Interviewer: The target is a glyoxalase/bleomycin resistance protein/dioxygenase superfamily protein from Roseobacteraceae: MSLSHLSLLAILVPDYDAGIAFFCDMLGFDLLENTDMGAGKRWVRVAPKGAQTEFLLARAVGDQAQAIGAQGGGRVWLFLRSDDFDADYTALKAKGVHFEESPRDEPYCKVVVFRDPFGNRWDLLGPAKL

The starting binder is a nanobody: AVQLQASGGGFVQPGGSLRLSCAASGFSVILFSMGWFRQAPGKEREFVSAIEGINGKTYYADSVKGRFTISRDNSKNTVYLQMNSLRAEDTATYYCARQKTIIGDNVLSPSEYAVWGQGTQVTVSS

Folding the sequences together gives this model.
């Protein structure tokens, strides 16, 4: 077996520029590619600096619109690691990110659930504990 | 820094029109619900109109419905209020505002807004 890593995960968005605004302007991810593919289709890749796994922002068309925010079936399905939980939580809250709860200090790390503007639920995870 | 700049106010006769602009910096208007409020001397700030972030749904106070139109230009990061058939009772300072979070509730309430622009004066008189 020579499988090495997950390359891309596709996140359905209603609009490419809304997706870029959230991931890049709000979360601080790099815009790695934004290529016009013609016919209203774009190839948009975003990721944290240095990440192996990237997000593809995929504009929902037709019946796919019903899946926006529903790719995790209502569960948290996106998990974002922070190297400084308190600083990142404070900065994201000041930017207007919607947190569903106050931070929890679990035995394994600090955790807080947030929701992106598309309806996906995320864990923000602090550094792992002993 | 997050800022809102409201402009386009002025003096106009009854039945006239004005277009207000709210230019945003430090955030993207496509992500947040944006609102217009107004305050006449000696009165409390009241809701005029709002537009939701992603879905673009619009809201209007009953007193302005059919006369005012809210819109936005995401490429200019700007929200507009087209005011037609103006009346003396529309005289006020008009404020634009950004809702607290990207998933906001109750767009009609001023308490749900965290970032406010400086006002622009609209005066409707004979």
């Amino acid at each position: 077996m020579s499988l090495s890593h997950l390359s891309l995960l596709a996140i359905l968005v209603p609009d490419y520029d809304a997706g870029i605004a959230f991931f890049c302007d709000m979360l601080g991810f790099d815009l790695l590619e934004n290529t016009d593919m013609g016919a209203g289709k774009r190839w948009v890749r975003v990721a944290p600096k240095g990440a192996q796994t990237e997000f593809l922002l995929a504009r929902a068309v037709g019946d796919q619109a019903q899946a926006i925010g529903a790719q995790g079936g209502g569960r948290v399905w996106l998990f974002l690691r922070s190297d400084d939980f308190d600083a990142d939580y404070t900065a994201l809250k000041a930017k207007g990110v919607h947190f569903e709860e106050s931070p929890r200090d679990e035995p394994y790390c600090k955790v807080v659930v947030f929701r992106d503007p598309f309806g996906n639920r995320w864990d923000l995870l602090g550094p792992a504990k002993l | 820094a997050v800022q809102l700049q409201a402009s386009g106010g002025g003096f106009v006769q009854p039945g006239g029109s004005l277009r207000l602009s709210c230019a945003a910096s430090g955030f993207s208007v496509i992500l947040f619900s944006m609102g217009w409020f107004r305050q006449a001397p000696g009165k409390e700030r009241e809701f005029v109109s709002a537009i939701e972030g992603i879905n673009g749904k619009t809201y209007y106070a009953d007193s302005v419905k059919g006369r005012f139109t809210i819109s936005r230009d995401n490429s200019k990061n700007t929200v507009y209020l087209q005011m037609n058939s103006l009346r003396a009772e529309d005289t006020a300072t008009y404020y634009c505002a950004r809702q607290k979070t990207i998933i906001g509730d109750n767009v009609l309430s001023p308490s749900e807004y965290a970032v406010w622009g400086q006002g622009t004066q609209v005066t409707v008189s004979s």

Where do they meet?

Designer: All structures and outcomes here are computed, not measured. The site joins a helical surface of the target, including Ala18, Ala21, Phe22 and Met26, with loops around its Gly96 and Pro117.

Numbered sequentially rather than by an antibody scheme, the binder lays Ile30, Leu31 and Phe32 of CDR1 on that surface, while Ser28 hydrogen-bonds to target Asp25. Ile54 in CDR2 rests on target Pro14 and Pro117. In CDR3, Ile102 packs against target Phe22, Met26, Asp116 and Pro117 and pairs backbones with Gly96, while its neighbours Thr101 and Ile103 meet target His98.

Interviewer: Quick sanity check on F32K+I103W: gain, loss, or wash?

Designer: A large predicted loss. Binder Phe32 lies against target Met26 and Gly96, and Ile103 against target His98 and Arg115, but the variant has no reliable placement. Either charge on a nonpolar patch or tryptophan's bulk could be responsible.

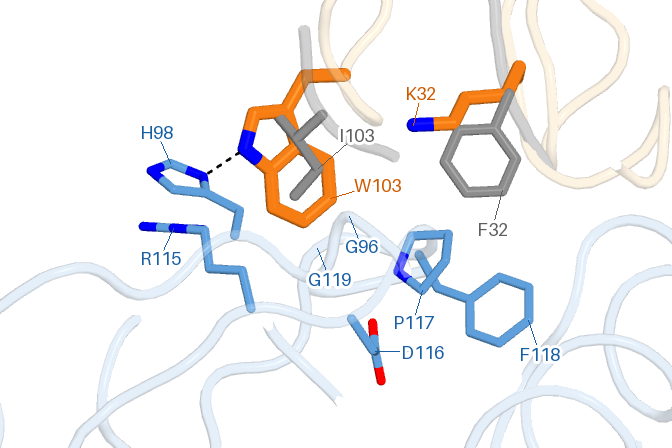
F32K+I103W, with old side chains gray, new ones orange, and target residues including Gly96, His98 and Arg115 blue. Dashes in these pictures mark polar contacts in a single prediction; the text goes by what most predictions agree on, which may be fewer bonds.

Interviewer: Could K100N cost the binder some of its grip?

Designer: No, the predicted grip stays about as before. Lysine and asparagine alike only graze target Gly96 from CDR3. Ties are not carried forward, so the start remains the incumbent.

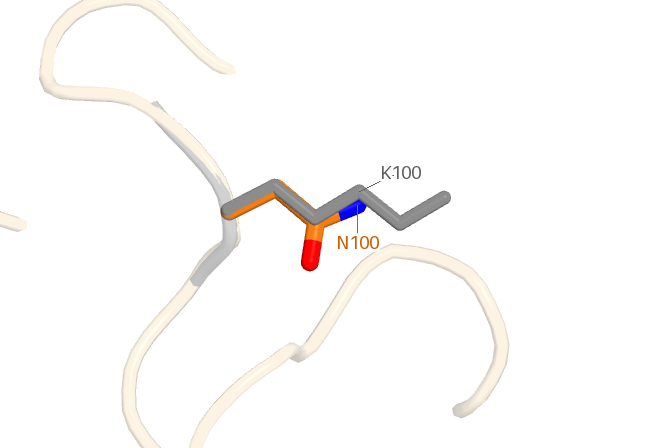
K100N, with no target residue close enough to draw.

Interviewer: Suppose R98S+T101D goes in. What happens to binding?

Designer: Predicted binding stays put. Binder position 98 gives up a faint touch on target Lys95 and Gly96. Asp101 loses threonine's packing on target Gly96 but adds a hydrogen bond to His98, which may compensate.

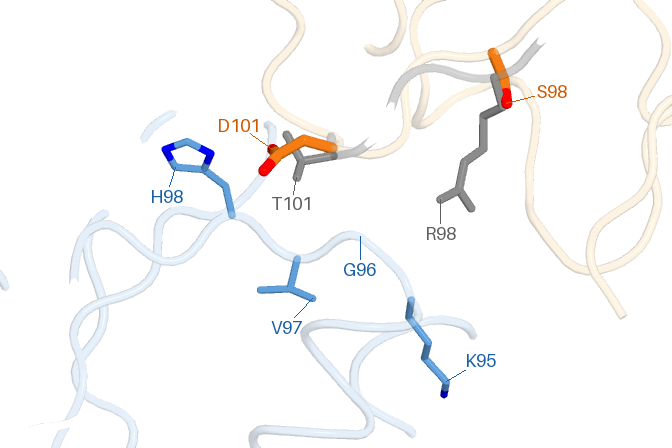
R98S+T101D beside target Lys95, Gly96, Val97 and His98.

Interviewer: True or false: S28P+Q99E would cost some binding.

Designer: False; predicted binding is retained, without improving. Pro28 trades serine's hydrogen bond for packing on target Ala21, Asp25 and Met26, and binder Arg98 gains a hydrogen bond to the target's Lys95 backbone. Neither residue at binder position 99 makes lasting contact.

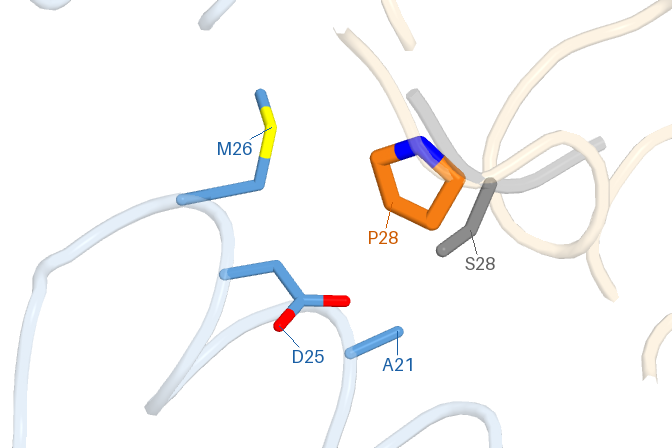
S28P beside target Ala21, Asp25 and Met26.

Interviewer: Is F32Y a gain, a loss, or a wash?

Designer: A predicted wash. The ring still meets target Met26, and a hydrogen bond to the Lys95 backbone replaces packing on Gly96. An added hydroxyl seems tolerable here.

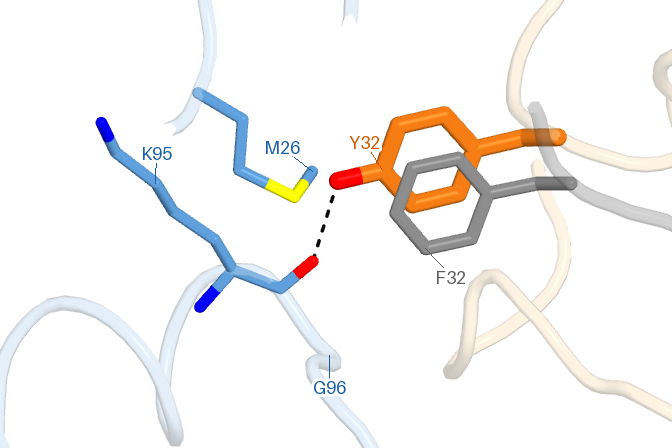
F32Y beside target Met26, Lys95 and Gly96.

Interviewer: Could S28P+N55S loosen the grip?

Designer: No, the modelled grip tightens, and this becomes the incumbent. Pro28 again swaps a hydrogen bond for packing on target Ala21, Asp25 and Met26, and binder Arg98 bonds to the target's Lys95 backbone. Binder Ile30 gains target Asp17, while Ile102 loses target Met26. Position 55 in CDR2 makes no steady contact either way. Proline's ring plausibly suits the helix surface, but it only ties alongside Q99E, so neither mutation earns sole credit.

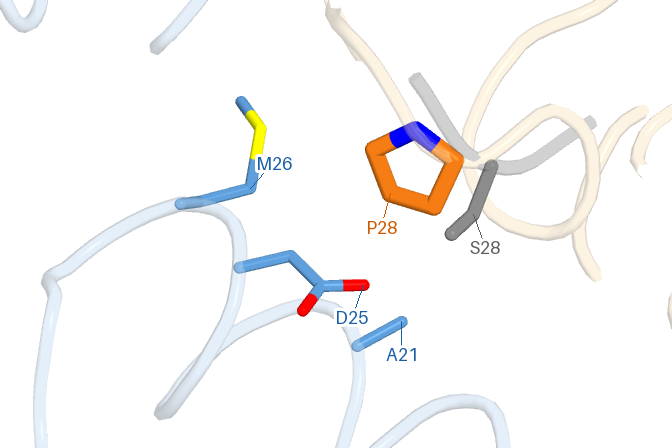
S28P with target Ala21, Asp25 and Met26.

Interviewer: What happens to binding if L31I+I54F is added?

Designer: Predicted binding drops sharply, leaving no dependable arrangement. Binder Leu31 nestles among target Ala18, Ala21, Phe22, Met26 and Pro117, and Ile54 covers target Pro14, Ala18, Pro117 and Phe118. Both replacements are hydrophobic, which suggests shape matters at one position or both.

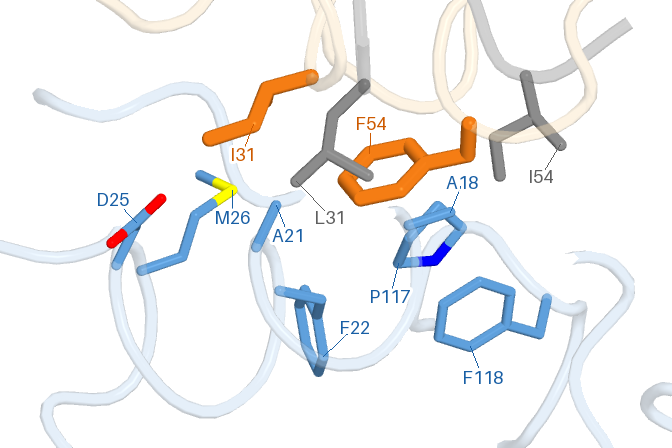
L31I+I54F with target residues including Ala18, Phe22, Pro117 and Phe118.

Interviewer: True or false: I103T would weaken binding.

Designer: False; computed binding holds, and the incumbent stays. Threonine loses isoleucine's contact with target Arg115 but keeps His98 and hydrogen-bonds to it, apparently an even trade.

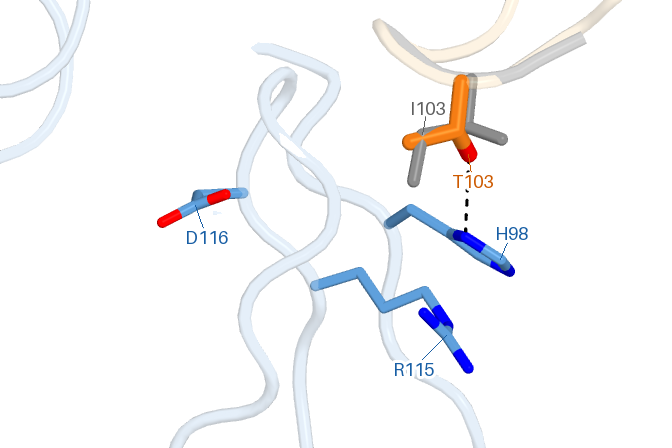
I103T beside target His98, Arg115 and Asp116.

Interviewer: Quick check on R98S alone: gain, loss, or wash?

Designer: A predicted loss. The hydrogen bond to the target's Lys95 backbone disappears, presumably because serine is too short, and binder Ile54, Thr101 and Ile102 shed some packing. The earlier tie involving R98S includes T101D and starts from a design without that bond, which may explain the difference.

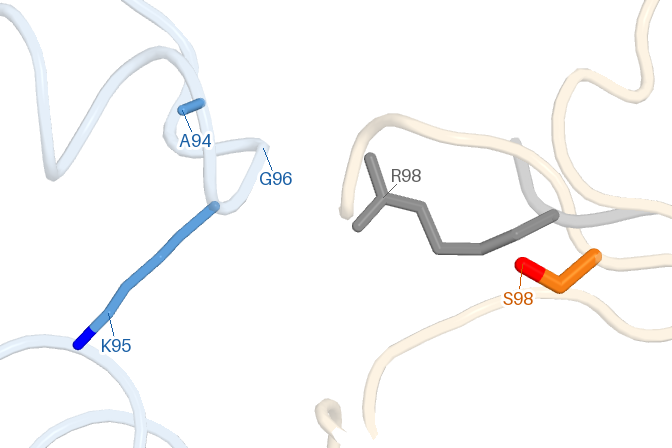
R98S beside target Ala94, Lys95 and Gly96.

Interviewer: Could F32Q+K100T cost some grip?

Designer: Yes, the predicted grip loosens greatly, and the binder finds no convincing position. Binder Lys100 merely brushes target Gly96, so removing Phe32's ring from target Met26 and Gly96 is the likelier cause, though this step cannot separate them.

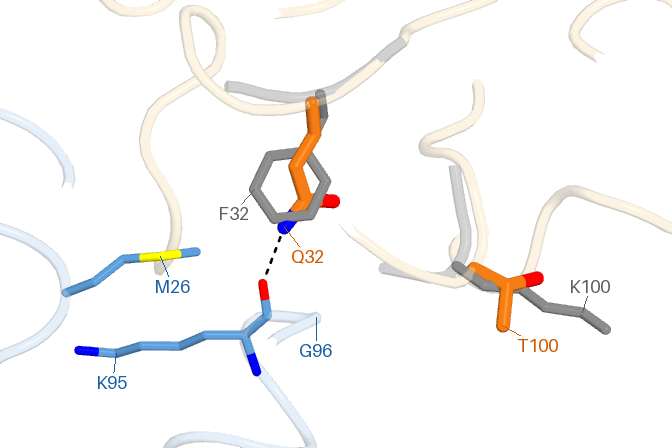
F32Q+K100T beside target Met26, Lys95 and Gly96.

Interviewer: Suppose E112K comes in. What does binding do?

Designer: Predicted binding increases, so E112K joins S28P+N55S in the incumbent. Neither glutamate nor lysine at this CDR3 position touches the target steadily, so contacts don't explain it. Longer-range electrostatics or loop shape might.

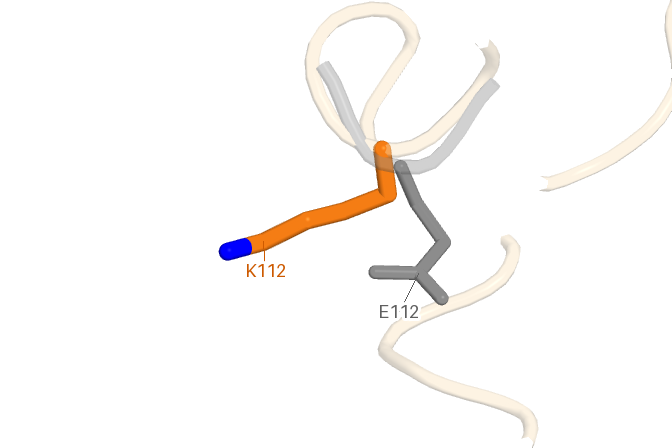
E112K, with no target residue close enough to draw.

Interviewer: True or false: I103E would cost some binding.

Designer: True, much of the predicted binding is lost. Glutamate leaves target Arg115 while packing on and hydrogen-bonding to His98. Threonine does the same harmlessly, so contacts alone don't account for this. The negative charge may be unwelcome, perhaps because target Asp116 is nearby.

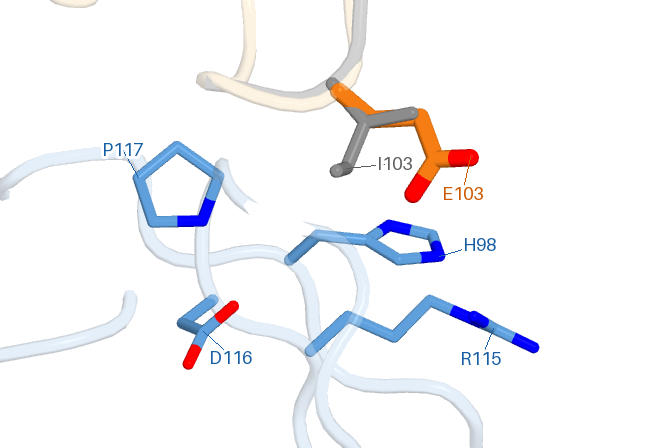
I103E beside target His98, Arg115, Asp116 and Pro117.

Interviewer: Gain, loss, or wash for R98Y+I102A?

Designer: A large computed loss, with no trustworthy placement. Binder Arg98 bonds to the target's Lys95 backbone, and Ile102 fits against target Phe22, Val97, Asp116 and Pro117. Alanine could in principle keep the backbone bond to target Gly96, but would fill much less space. Either mutation might be to blame.

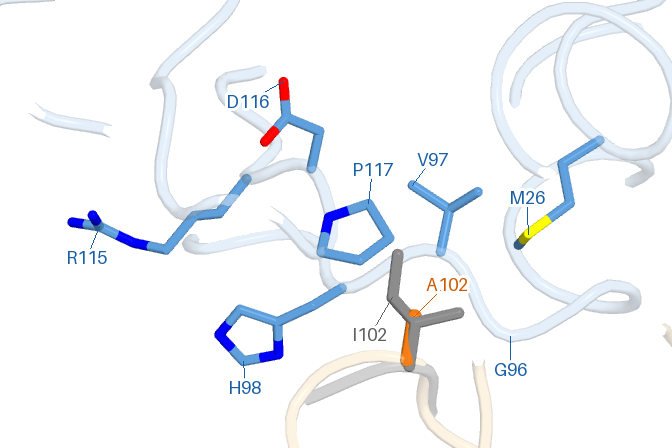
I102A with target residues including Gly96, Val97, Asp116 and Pro117.

Interviewer: Could Q99G+P110E weaken the hold?

Designer: Yes, the modelled hold weakens badly. Neither CDR3 position has steady target contact before or after, yet binder Arg98 loses its hydrogen bond and Ile54 parts from target Ala18 and Phe118. Adding glycine and removing proline may loosen the loop that supports the interface.

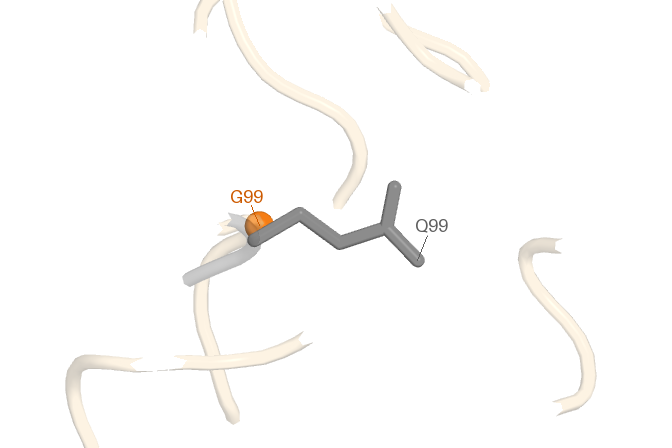
Q99G, with no target residue close enough to draw.

Interviewer: What happens to binding with L31W?

Designer: Predicted binding falls steeply, and no clear bound arrangement emerges. Leucine fits between the target's Pro117 and the helix bearing Phe22 and Met26, a space probably too tight for tryptophan.

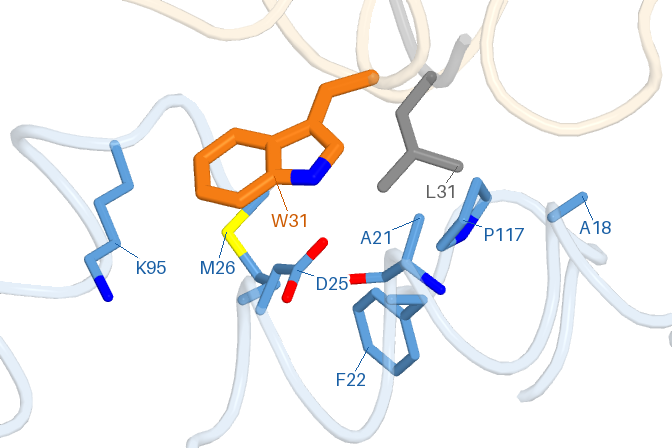
L31W with target residues including Ala21, Phe22, Met26 and Pro117.

Interviewer: True or false: R98Y alone would cost binding.

Designer: True, and the predicted loss is large. Tyrosine replaces arginine's bond to the target's Lys95 backbone with no lasting contact, and binder Pro28, Phe32 and Ile54 lose some packing. As with serine, arginine's long, flexible hydrogen-bond donor seems to be missed. The earlier pair therefore says little about I102A itself.

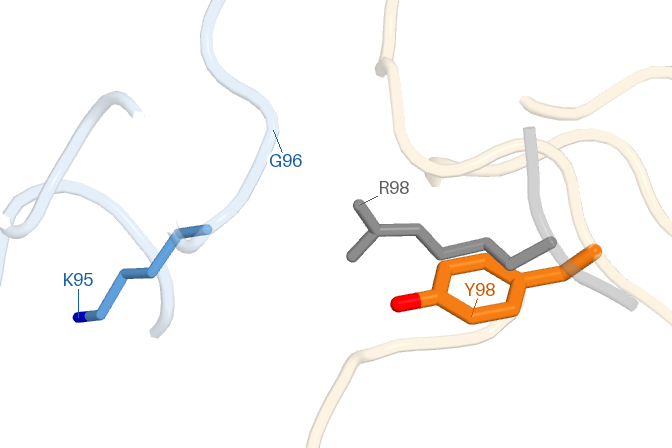
R98Y beside target Lys95 and Gly96.

Interviewer: Sanity check on L31Y+F32M: gain, loss, or wash?

Designer: A large predicted loss, and the variant cannot be placed reliably. Both original residues press on target Met26. Tyrosine may crowd leucine's niche, as tryptophan seems to, but losing the flat ring at binder position 32 could also matter.

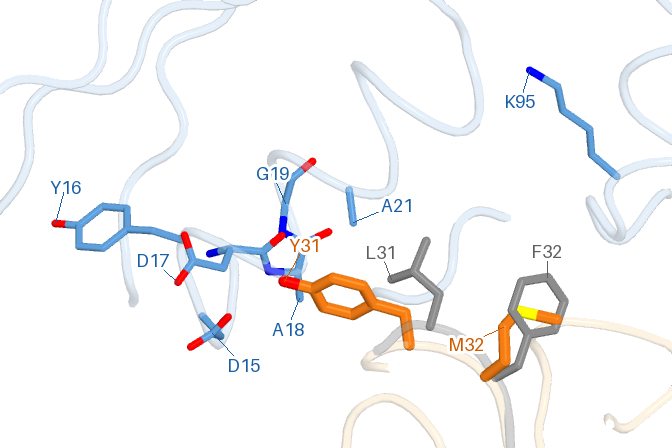
L31Y+F32M laid onto the earlier design's pose, with target residues including Asp17, Ala18, Ala21 and Lys95.

Interviewer: Could G53R+K100A cost the binder some grip?

Designer: No, the predicted grip tightens, and both are kept. Where glycine in CDR2 has no steady contact, Arg53 reaches out to hydrogen-bond with the target's Pro117 backbone. Ala100 grazes target Gly96 just as lysine does. The new bond is a plausible cause, though neither mutation is tested alone.

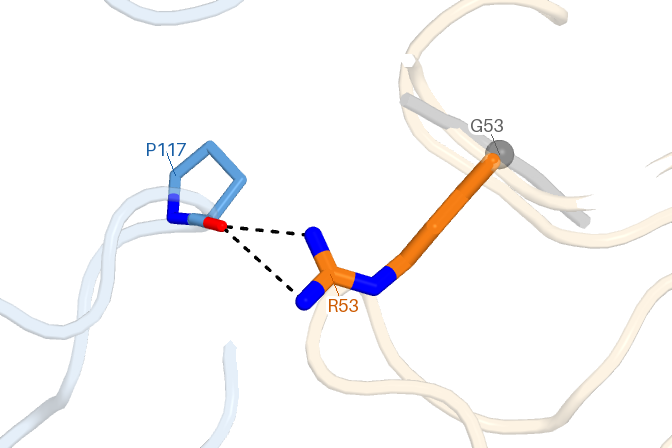
G53R beside target Pro117.

Interviewer: Which design comes out best overall?

Designer: The one carrying S28P+G53R+N55S+K100A+E112K, which has a confidently modelled interface and is predicted to bind far better than the start: AVQLQASGGGFVQPGGSLRLSCAASGFPVILFSMGWFRQAPGKEREFVSAIERISGKTYYADSVKGRFTISRDNSKNTVYLQMNSLRAEDTATYYCARQATIIGDNVLSPSKYAVWGQGTQVTVSS

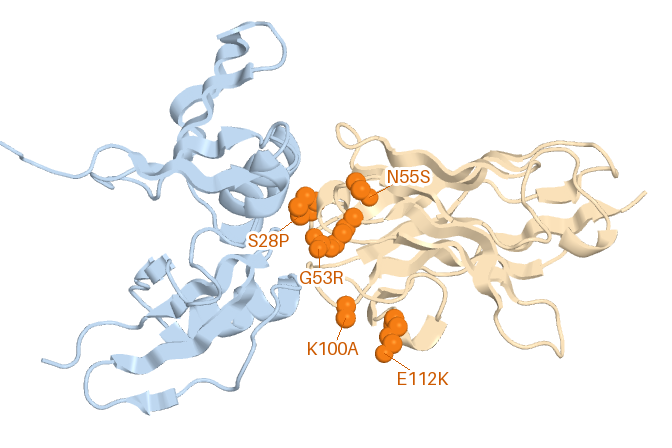
The final complex, with the target pale blue, the binder pale orange and side chains that differ from the start as orange spheres.

Interviewer: So what does this target want from a binder?

Designer: The predictions favor closely fitted hydrophobic side chains: binder Leu31, Ile54 and Ile102 around target Pro117 and the adjoining helix, with phenylalanine or tyrosine at 32 against target Met26. Binder Pro28 and Ile30 extend that packing along the helix. Around this core, they favor arginines reaching the target's backbone, from binder 98 to Lys95 and, less certainly, from 53 to Pro117. Lysine is preferred over glutamate at binder 112, position 103 accepts isoleucine or threonine, and 100 seems permissive.

They argue against tryptophan at binder 31, glutamate at 103, and serine or tyrosine in place of a bonded Arg98. On the weaker evidence of paired mutations, they also discourage removing the aromatic ring at 32 or making CDR3 more flexible, even at positions that make no steady contact with the target.